# Shaping a minibinder for a DUF4145 domain-containing protein

This site on a bacterial DUF4145 domain-containing protein posed a mixed chemical problem. Small and hydrophobic side chains on its helices lay beside charged residues and polar loops, so a binder had to cover greasy surface without stranding polar groups away from water.

Target sequence: MPEIARNSLIEAKICFKARAYSACAVMCGRAIEGVCKNHDAKTRTLAAGLKKLKEDGVIDSRLFSWGEALRENRNLGAHATTEKVSKDDAQDLLDFSIAICDYVFVLNEKWERFQNRKKMAGSEKF

Starting minibinder, 66 residues: QPFDFEREIARLNRLAERRARESGDGEEAKERFLQRFAVALDEAIDRNDGRLTRRVFEEALRAAQQ

Predicted complex (target, then binder):
Amino acid sequence: MPEIARNSLIEAKICFKARAYSACAVMCGRAIEGVCKNHDAKTRTLAAGLKKLKEDGVIDSRLFSWGEALRENRNLGAHATTEKVSKDDAQDLLDFSIAICDYVFVLNEKWERFQNRKKMAGSEKF
Amino acid sequence: QPFDFEREIARLNRLAERRARESGDGEEAKERFLQRFAVALDEAIDRNDGRLTRRVFEEALRAAQQ
């Protein structure tokens, strides 16, 4: 997992514990931006980055929809004077962010380690 | 002196709670302050190439206190 994504999730959890739910949403969005830029450094917006992840098969339609909900709620945290990120919304955004990061990096790392063990087992038969 | 995000967020929370105590709008004043901070933080991070530092945090905090 890229360090920016990992650190942004840690920061989001700190914001959540402090009841700073709009800041939590900002940090969740930053975590997913880190995922997107790790995949394609040329993407300049969260929207473009999520679309690229979906188009390249890195995430499916469900995870894409969670990423879009996160993007929309981060924008609310940044714009609305009368609308705010609730505790329940912040919890959902945090869960979505963690799920996207785990899907992209934990499962991919497990797959690569499995494949490497198969390669190494073949090589060690010298 | 490393940047301690958790300590700075605790400080933010104390400032927000003080605004709630000092305002007739109480909780609404706190929430408006925290929302202004979130907006300022997002913008300040973007201006700093996406990097969060003590200086970026302080910039956002100053903007929220206007």
């Amino acid at each position: 997992m890229p360090e920016i994504a990992r650190n942004s999730l840690i920061e989001a959890k700190i914001c959540f514990k402090a009841r700073a739910y709009s800041a939590c949403a900002v940090m969740c969005g930053r975590a997913i931006e880190g995922v997107c830029k790790n995949h394609d450094a040329k993407t300049r917006t969260l929207a473009a980055g999520l679309k690229k992840l979906k188009e390249d098969g890195v995430i499916d339609s469900r995870l894409f929809s969670w990423g879009e909900a996160l993007r929309e709620n981060r924008n609310l945290g940044a714009h609305a004077t009368t609308e705010k990120v609730s505790k329940d919304d912040a919890q959902d955004l945090l869960d979505f962010s963690i799920a996207i990061c785990d899907y992209v990096f934990v499962l991919n790392e497990k797959w690569e380690r499995f494949q490497n063990r198969k390669k190494m087992a073949g090589s060690e038969k010298f | 002196q490393p940047f301690d995000f958790e300590r700075e967020i605790a400080r933010l929370n104390r400032l927000a709670e003080r605004r709630a105590r000092e305002s007739g709008d109480g909780e609404e004043a706190k929430e408006r302050f925290l929302q202004r901070f979130a907006v300022a933080l997002d913008e300040a991070i973007d201006r700093n190439d996406g990097r969060l530092t003590r200086r970026v945090f302080e910039e956002a905090l100053r903007a929220a206190q206007q």

Every structure and binding outcome here is a prediction, with no affinity measurement behind it. Each step was compared with the reference, meaning the best design up to that point.

## 1. Position 5

Arginine in place of the binder's Phe5 was predicted to weaken binding greatly. On helix 1, the phenylalanine ring had rested against the target's Glu11, Ile14 and Cys15, whereas the variant had no reliable binding pose. Although arginine could in principle pair with Glu11, its charged tip was probably a poor cover for the other two residues.

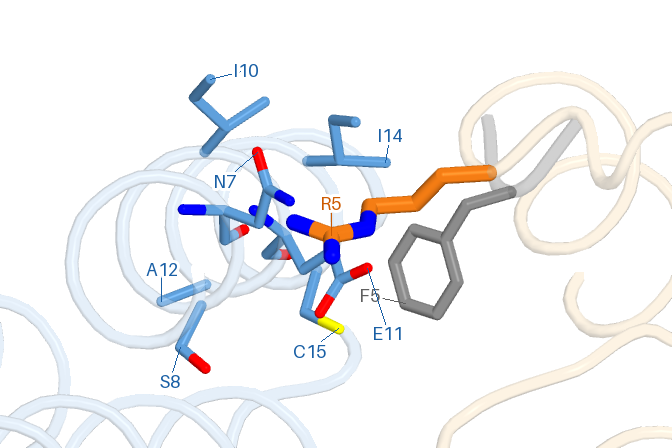
Arginine (orange) in place of Phe5 (gray), overlaid on the earlier pose near target Glu11, Ile14 and Cys15 (blue). Throughout, dashed lines are the polar contacts of just the one model drawn; the discussion ignores those that don't recur across predictions.

## 2. Positions 30, 42 and 56

With proline in place of Lys30, serine in place of Asp42 and alanine in place of Val56, the binder scored far below the reference. Asp42, on helix 2, had touched target Val26 and formed a salt bridge with Arg74; serine only grazed Val26 and Ala78. Positions 30 and 56 had no lasting target contact before or after, while binder Leu52 gained one with target Glu11. Either the lost bridge or a helix disturbed by proline could have contributed.

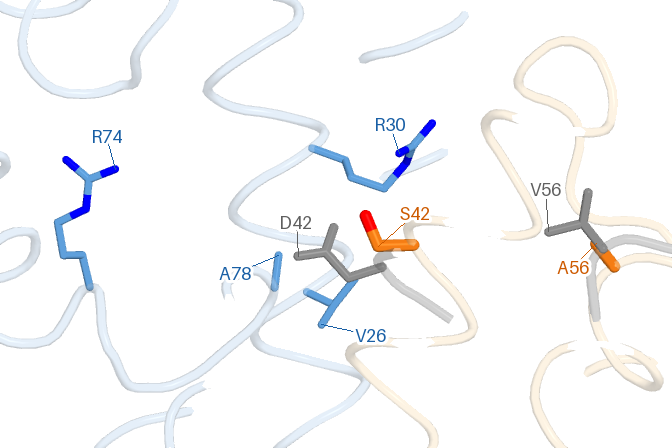
Serine in place of Asp42 and alanine in place of Val56, with target Val26, Arg74 and Ala78.

## 3. Positions 31, 42 and 45

Glutamine in place of Glu31, isoleucine in place of Asp42 and leucine in place of Ile45, all on binder helix 2, sharply decreased predicted affinity. Gln31 still touched target Lys84, Ile42 met Val26 and Thr81, and Leu45 stayed against target Arg30. Binder Phe5 also reached target Met27. However, the salt bridges to Lys84 and Arg74 were both gone, which may have outweighed the new packing.

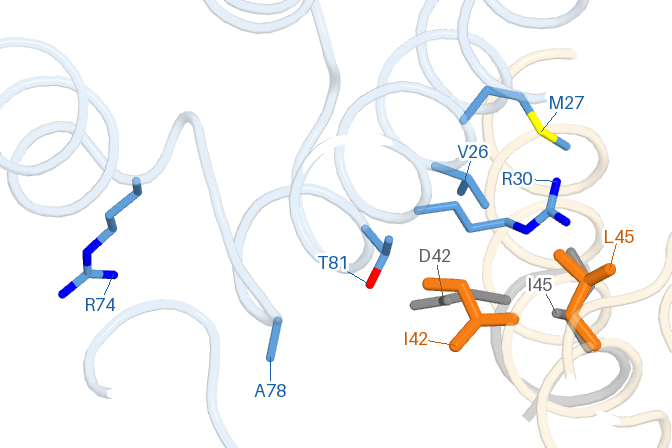
Isoleucine in place of Asp42 and leucine in place of Ile45, with target Val26, Arg30, Arg74 and Thr81.

## 4. Positions 31, 39 and 52

The binder next received lysine in place of Glu31, alanine in place of Val39 and tyrosine in place of Leu52, and the predicted effect was strongly negative. Glu31 had paired with target Lys84, Val39 had leaned on Ala78, and Leu52 had brushed Glu11 and Met27. No dependable pose emerged. Repulsion between the two lysines was plausible, but could not be separated from the two changes in size.

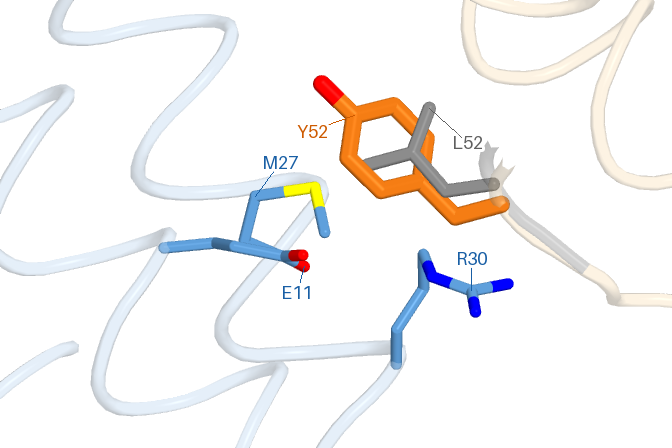
Tyrosine in place of Leu52, overlaid on the earlier pose near target Glu11, Met27 and Arg30.

## 5. Position 50

Leucine in place of the binder's Gly50 scored far below the reference. This loop glycine had hydrogen-bonded through its backbone to target Arg30, and the variant could not be placed with confidence. Glycine adopts backbone angles that other residues resist, so leucine may have distorted the turn presenting that bond.

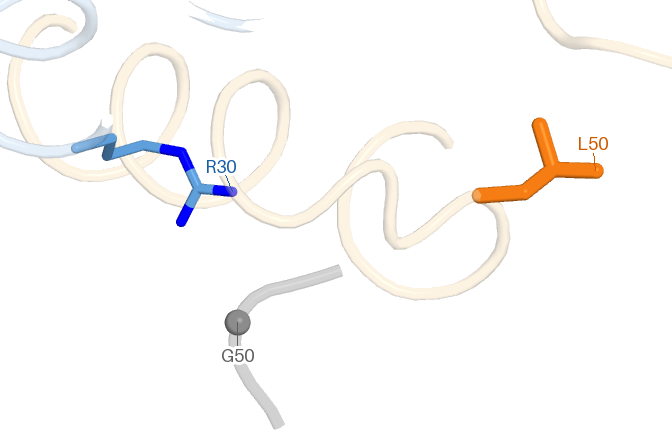
Leucine in place of Gly50, overlaid on the earlier pose beside target Arg30.

## 6. Position 35

Valine in place of Gln35, on binder helix 2, was predicted to strengthen binding. Glutamine had hydrogen-bonded to the backbone of target Glu83; valine instead nestled against Thr82 and Lys84 in the same loop. Both of those polar residues offer some nonpolar surface, which may have suited a compact hydrophobic partner. Binder Leu52 also settled onto target Met27. This design became the reference.

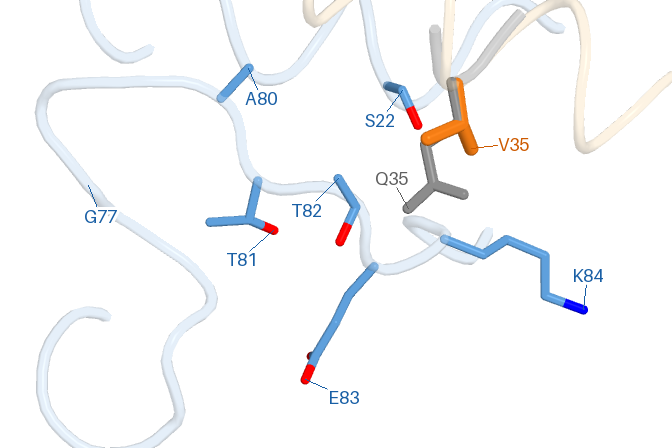
Valine in place of Gln35, with target Thr82, Glu83 and Lys84.

## 7. Position 42

Leucine in place of the binder's Asp42 caused a large decrease in predicted affinity. In the new reference, aspartate lay against target Val26, His79 and Ala80, hydrogen-bonding to His79 and the Ala80 backbone. The variant had no convincing pose. Leucine's side chain cannot make those bonds, and its greasy bulk may also have crowded the loop.

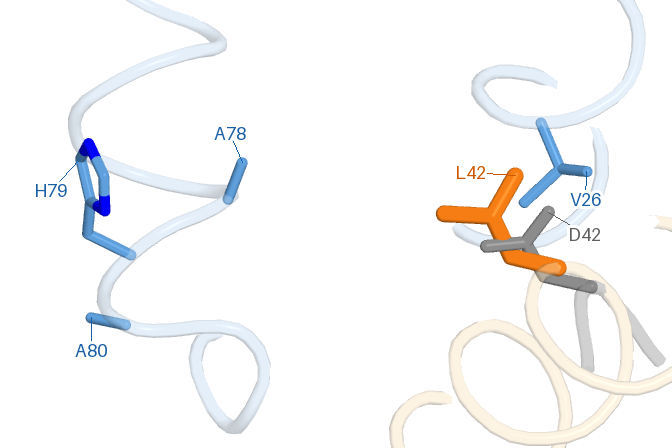
Leucine in place of Asp42, with target Val26, His79 and Ala80.

## 8. Positions 13, 30 and 35

Threonine in place of Asn13, arginine in place of Lys30 and glutamine in place of Val35 together increased the binder's predicted affinity. On helix 1, Thr13 sat against target Ala18, which asparagine had only skimmed. Binder Arg30 hydrogen-bonded to the backbone of target Arg19, whereas lysine had held no steady contact, though this brought two positive charges close. Binder Glu27 gained a salt bridge to Arg19, perhaps offsetting that repulsion, and Ala38 gained contact with target Ala23.

The restored Gln35 traded valine's packing for a hydrogen bond to the backbone of target Thr82. No single mutation could be credited, and all three were carried forward as the reference.

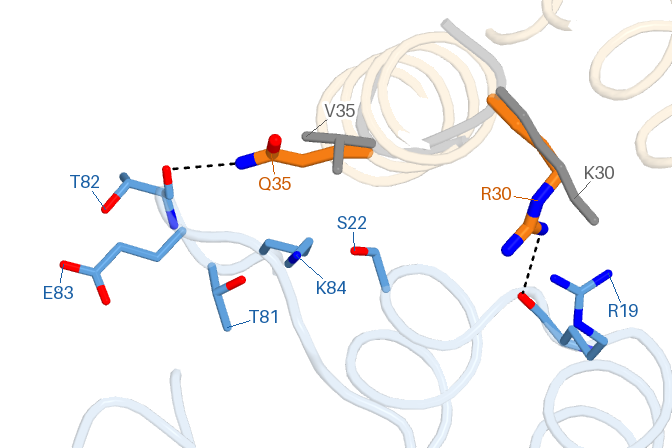
Glutamine in place of Val35 and arginine in place of Lys30, with target Arg19, Thr82 and Lys84.

## 9. Positions 9, 31 and 38

A binder with lysine in place of Ile9, glutamine in place of Glu31 and phenylalanine in place of Ala38 scored far below the reference. Ile9 had covered target Ile14 and Cys15, Glu31 had paired with Lys84, and Ala38 had fitted against Ser22 and Ala23. With no trustworthy pose to inspect, a buried charge, a lost salt bridge and an oversized ring all remained possible causes.

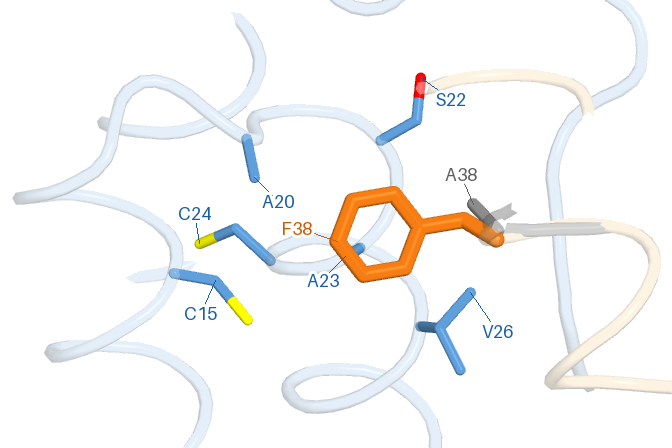
Phenylalanine in place of Ala38, overlaid on the earlier pose near target Ser22 and Ala23.

## 10. Position 46

Glutamate in place of Asp46, on binder helix 2, had a strongly negative predicted effect. Aspartate had only grazed target His79, and glutamate grazed Ala78 and His79. Yet the pose shifted, separating binder Phe5 from target Ile14, Leu41 from Met27, and Asp42 from Val26. The local contacts did not explain why one extra methylene group moved so much.

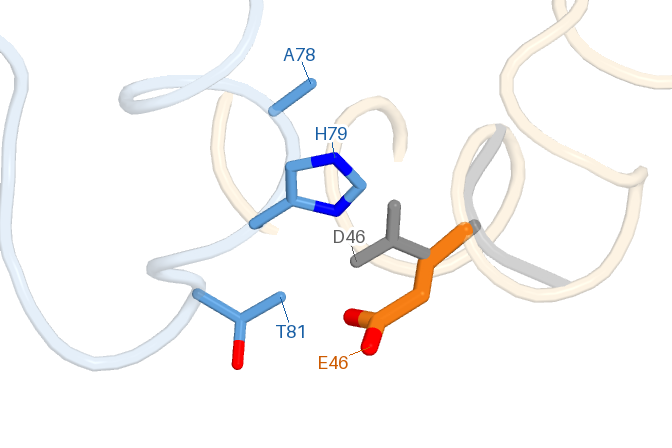
Glutamate in place of Asp46, with the old binder overlaid on the new pose near target Ala78 and His79.

## 11. Position 42

Serine in place of the binder's Asp42 left predicted affinity about unchanged, and the reference kept aspartate. Serine still touched target Val26 but lost the hydrogen bonds to His79 and Ala80, while binder Phe5 lost target Met27. Those bonds therefore looked dispensable, suggesting that leucine's trouble in step 7 was bulk or greasiness. The result also cast suspicion on the other mutations in step 2, although that reference differed.

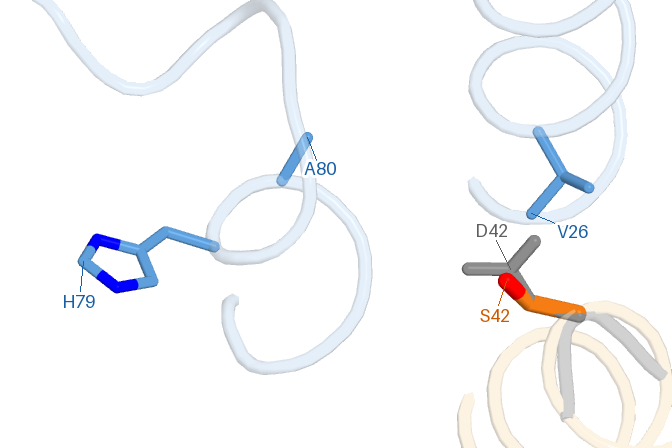
Serine in place of Asp42, with target Val26, His79 and Ala80.

## 12. Positions 5, 30 and 38

Tryptophan in place of Phe5, histidine in place of Arg30 and isoleucine in place of Ala38 on the binder were predicted to weaken binding severely. Phe5 had spanned target Glu11, Ile14, Cys15 and Met27, binder Arg30 had reached the Arg19 backbone, and Ala38 had met Ser22 and Ala23. No reliable complex was modelled. The larger side chains at 5 and 38 may have overfilled snug spaces.

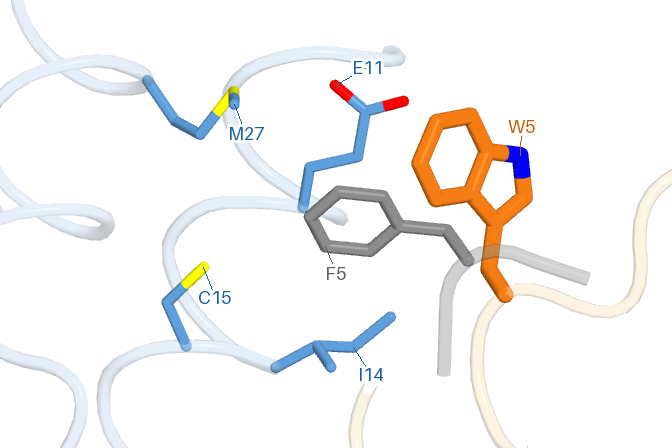
Tryptophan in place of Phe5, overlaid on the earlier pose near target Glu11, Ile14, Cys15 and Met27.

## 13. Positions 5, 17 and 27

With threonine in place of Phe5, isoleucine in place of Glu17 and arginine in place of Glu27, the binder's predicted affinity decreased steeply. Glu27 had formed a salt bridge with target Arg19, which Glu17 scarcely reached. The new pose was uncertain, but arginine could have repelled Arg19, and threonine was probably too small to cover the target patch around Ile14.

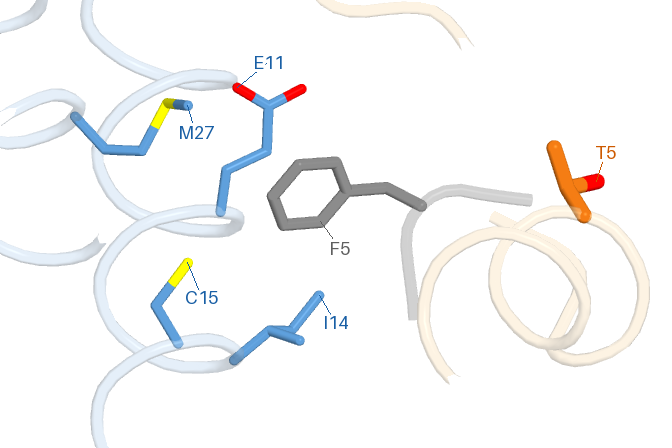
Threonine in place of Phe5, overlaid on the earlier pose near target Glu11, Ile14, Cys15 and Met27.

## 14. Positions 27, 35 and 52

Leucine in place of Glu27, arginine in place of Gln35 and arginine in place of Leu52 left the binder scoring far below the reference. The old residues had engaged target Arg19, the Thr82 backbone and Met27, respectively; the variant found no clear pose. Removing an acid and adding two arginines may have been costly against a site already bearing several positive charges.

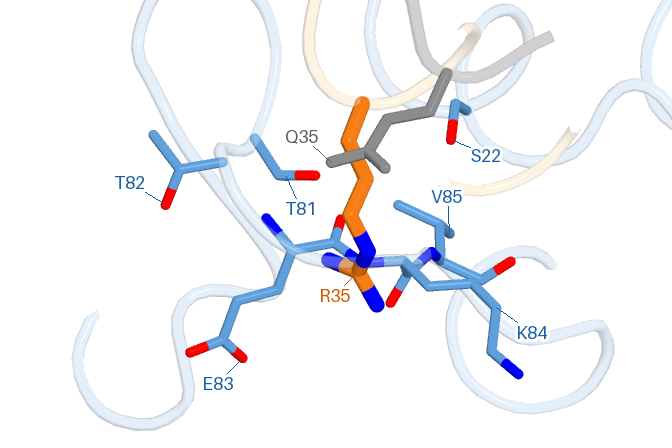
Arginine in place of Gln35, overlaid on the earlier pose near target Thr82, Glu83 and Lys84.

## 15. Position 30

Glutamate in place of the binder's Arg30 was predicted to weaken binding. An acid might seem the natural partner for target Arg19, but glutamate made no lasting target contact. The hydrogen bond to the Arg19 backbone disappeared, as did binder Glu27's salt bridge and Phe5's contact with target Met27. Arginine's long, hydrogen-donating side chain apparently mattered more than its like charge.

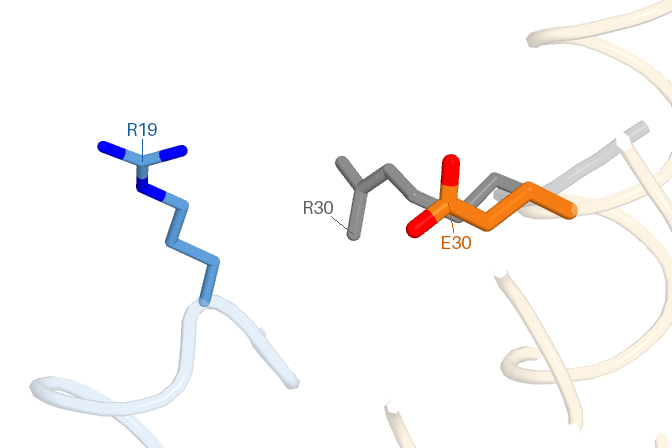
Glutamate in place of binder Arg30, with target Arg19.

## 16. Positions 30, 42 and 46

For glutamine in place of Arg30, alanine in place of Asp42 and serine in place of Asp46 on the binder, the predicted effect was negative. Neither Gln30 nor Ser46 held on to the target, and Ala42 retained only target Val26. As in step 15, both the backbone bond and binder Glu27's salt bridge to target Arg19 vanished. That pointed to position 30 without clearing the other mutations.

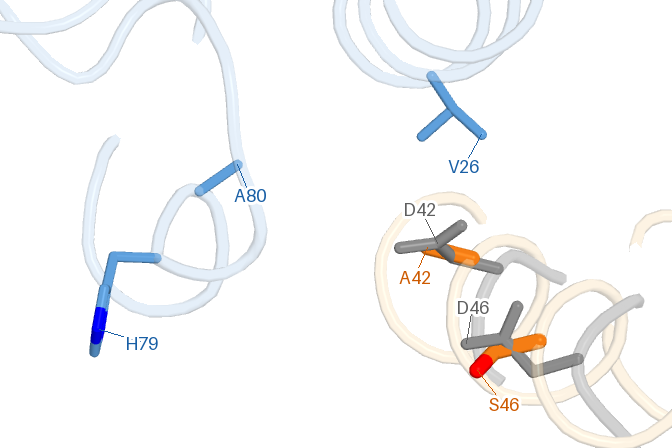
Alanine in place of Asp42 and serine in place of Asp46, with target Val26, His79 and Ala80.

## 17. Positions 38, 41 and 45

Proline in place of Ala38, asparagine in place of Leu41 and lysine in place of Ile45 greatly decreased predicted affinity. This stripe of binder helix 2 had lain across target Ser22, Ala23, Met27 and Arg30, and the variant had no credible pose. Proline could have kinked the helix, asparagine offered little to methionine, and lysine may have repelled target Arg30.

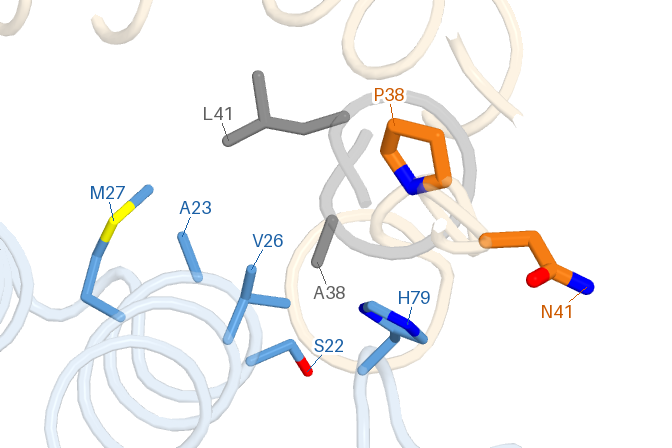
Proline in place of Ala38 and asparagine in place of Leu41, overlaid on the earlier pose near target Ser22, Ala23 and Met27.

## What this target wants from a binder

The best design came from step 8 and scored far above the start. Because position 35 had returned to glutamine, it differed only by threonine in place of Asn13 and arginine in place of Lys30.

Final sequence: QPFDFEREIARLTRLAERRARESGDGEEARERFLQRFAVALDEAIDRNDGRLTRRVFEEALRAAQQ

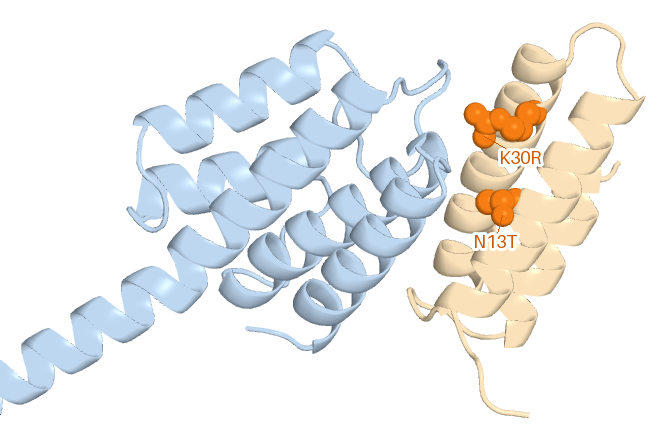
The final complex, with the target pale blue, the binder pale orange and side chains that differ from the start as orange spheres.

The predictions favored a hydrophobic center: binder Phe5 and Ile9 over target Ile14 and Cys15, Leu41 and Leu52 on Met27, and a small Ala38 against Ser22 and Ala23. Binder Ile45 and the Gly50 backbone met target Arg30. Of these binder positions, only 5 and 50 were tested alone.

Around that center, they favored binder Thr13 on target Ala18, binder Arg30 and Glu27 engaging target Arg19, and an acidic Glu31 beside target Lys84. Binder position 35 accepted glutamine or valine, and position 42 suited a small polar residue, either aspartate or serine.

The clearest things to avoid in the binder, each predicted to weaken binding on its own, were arginine at 5, glutamate at 30 or 46, and leucine at 42 or 50. The combined mutations argued more tentatively against proline in helix 2, bulk at 38, and positive charge at 27, 31 or 45.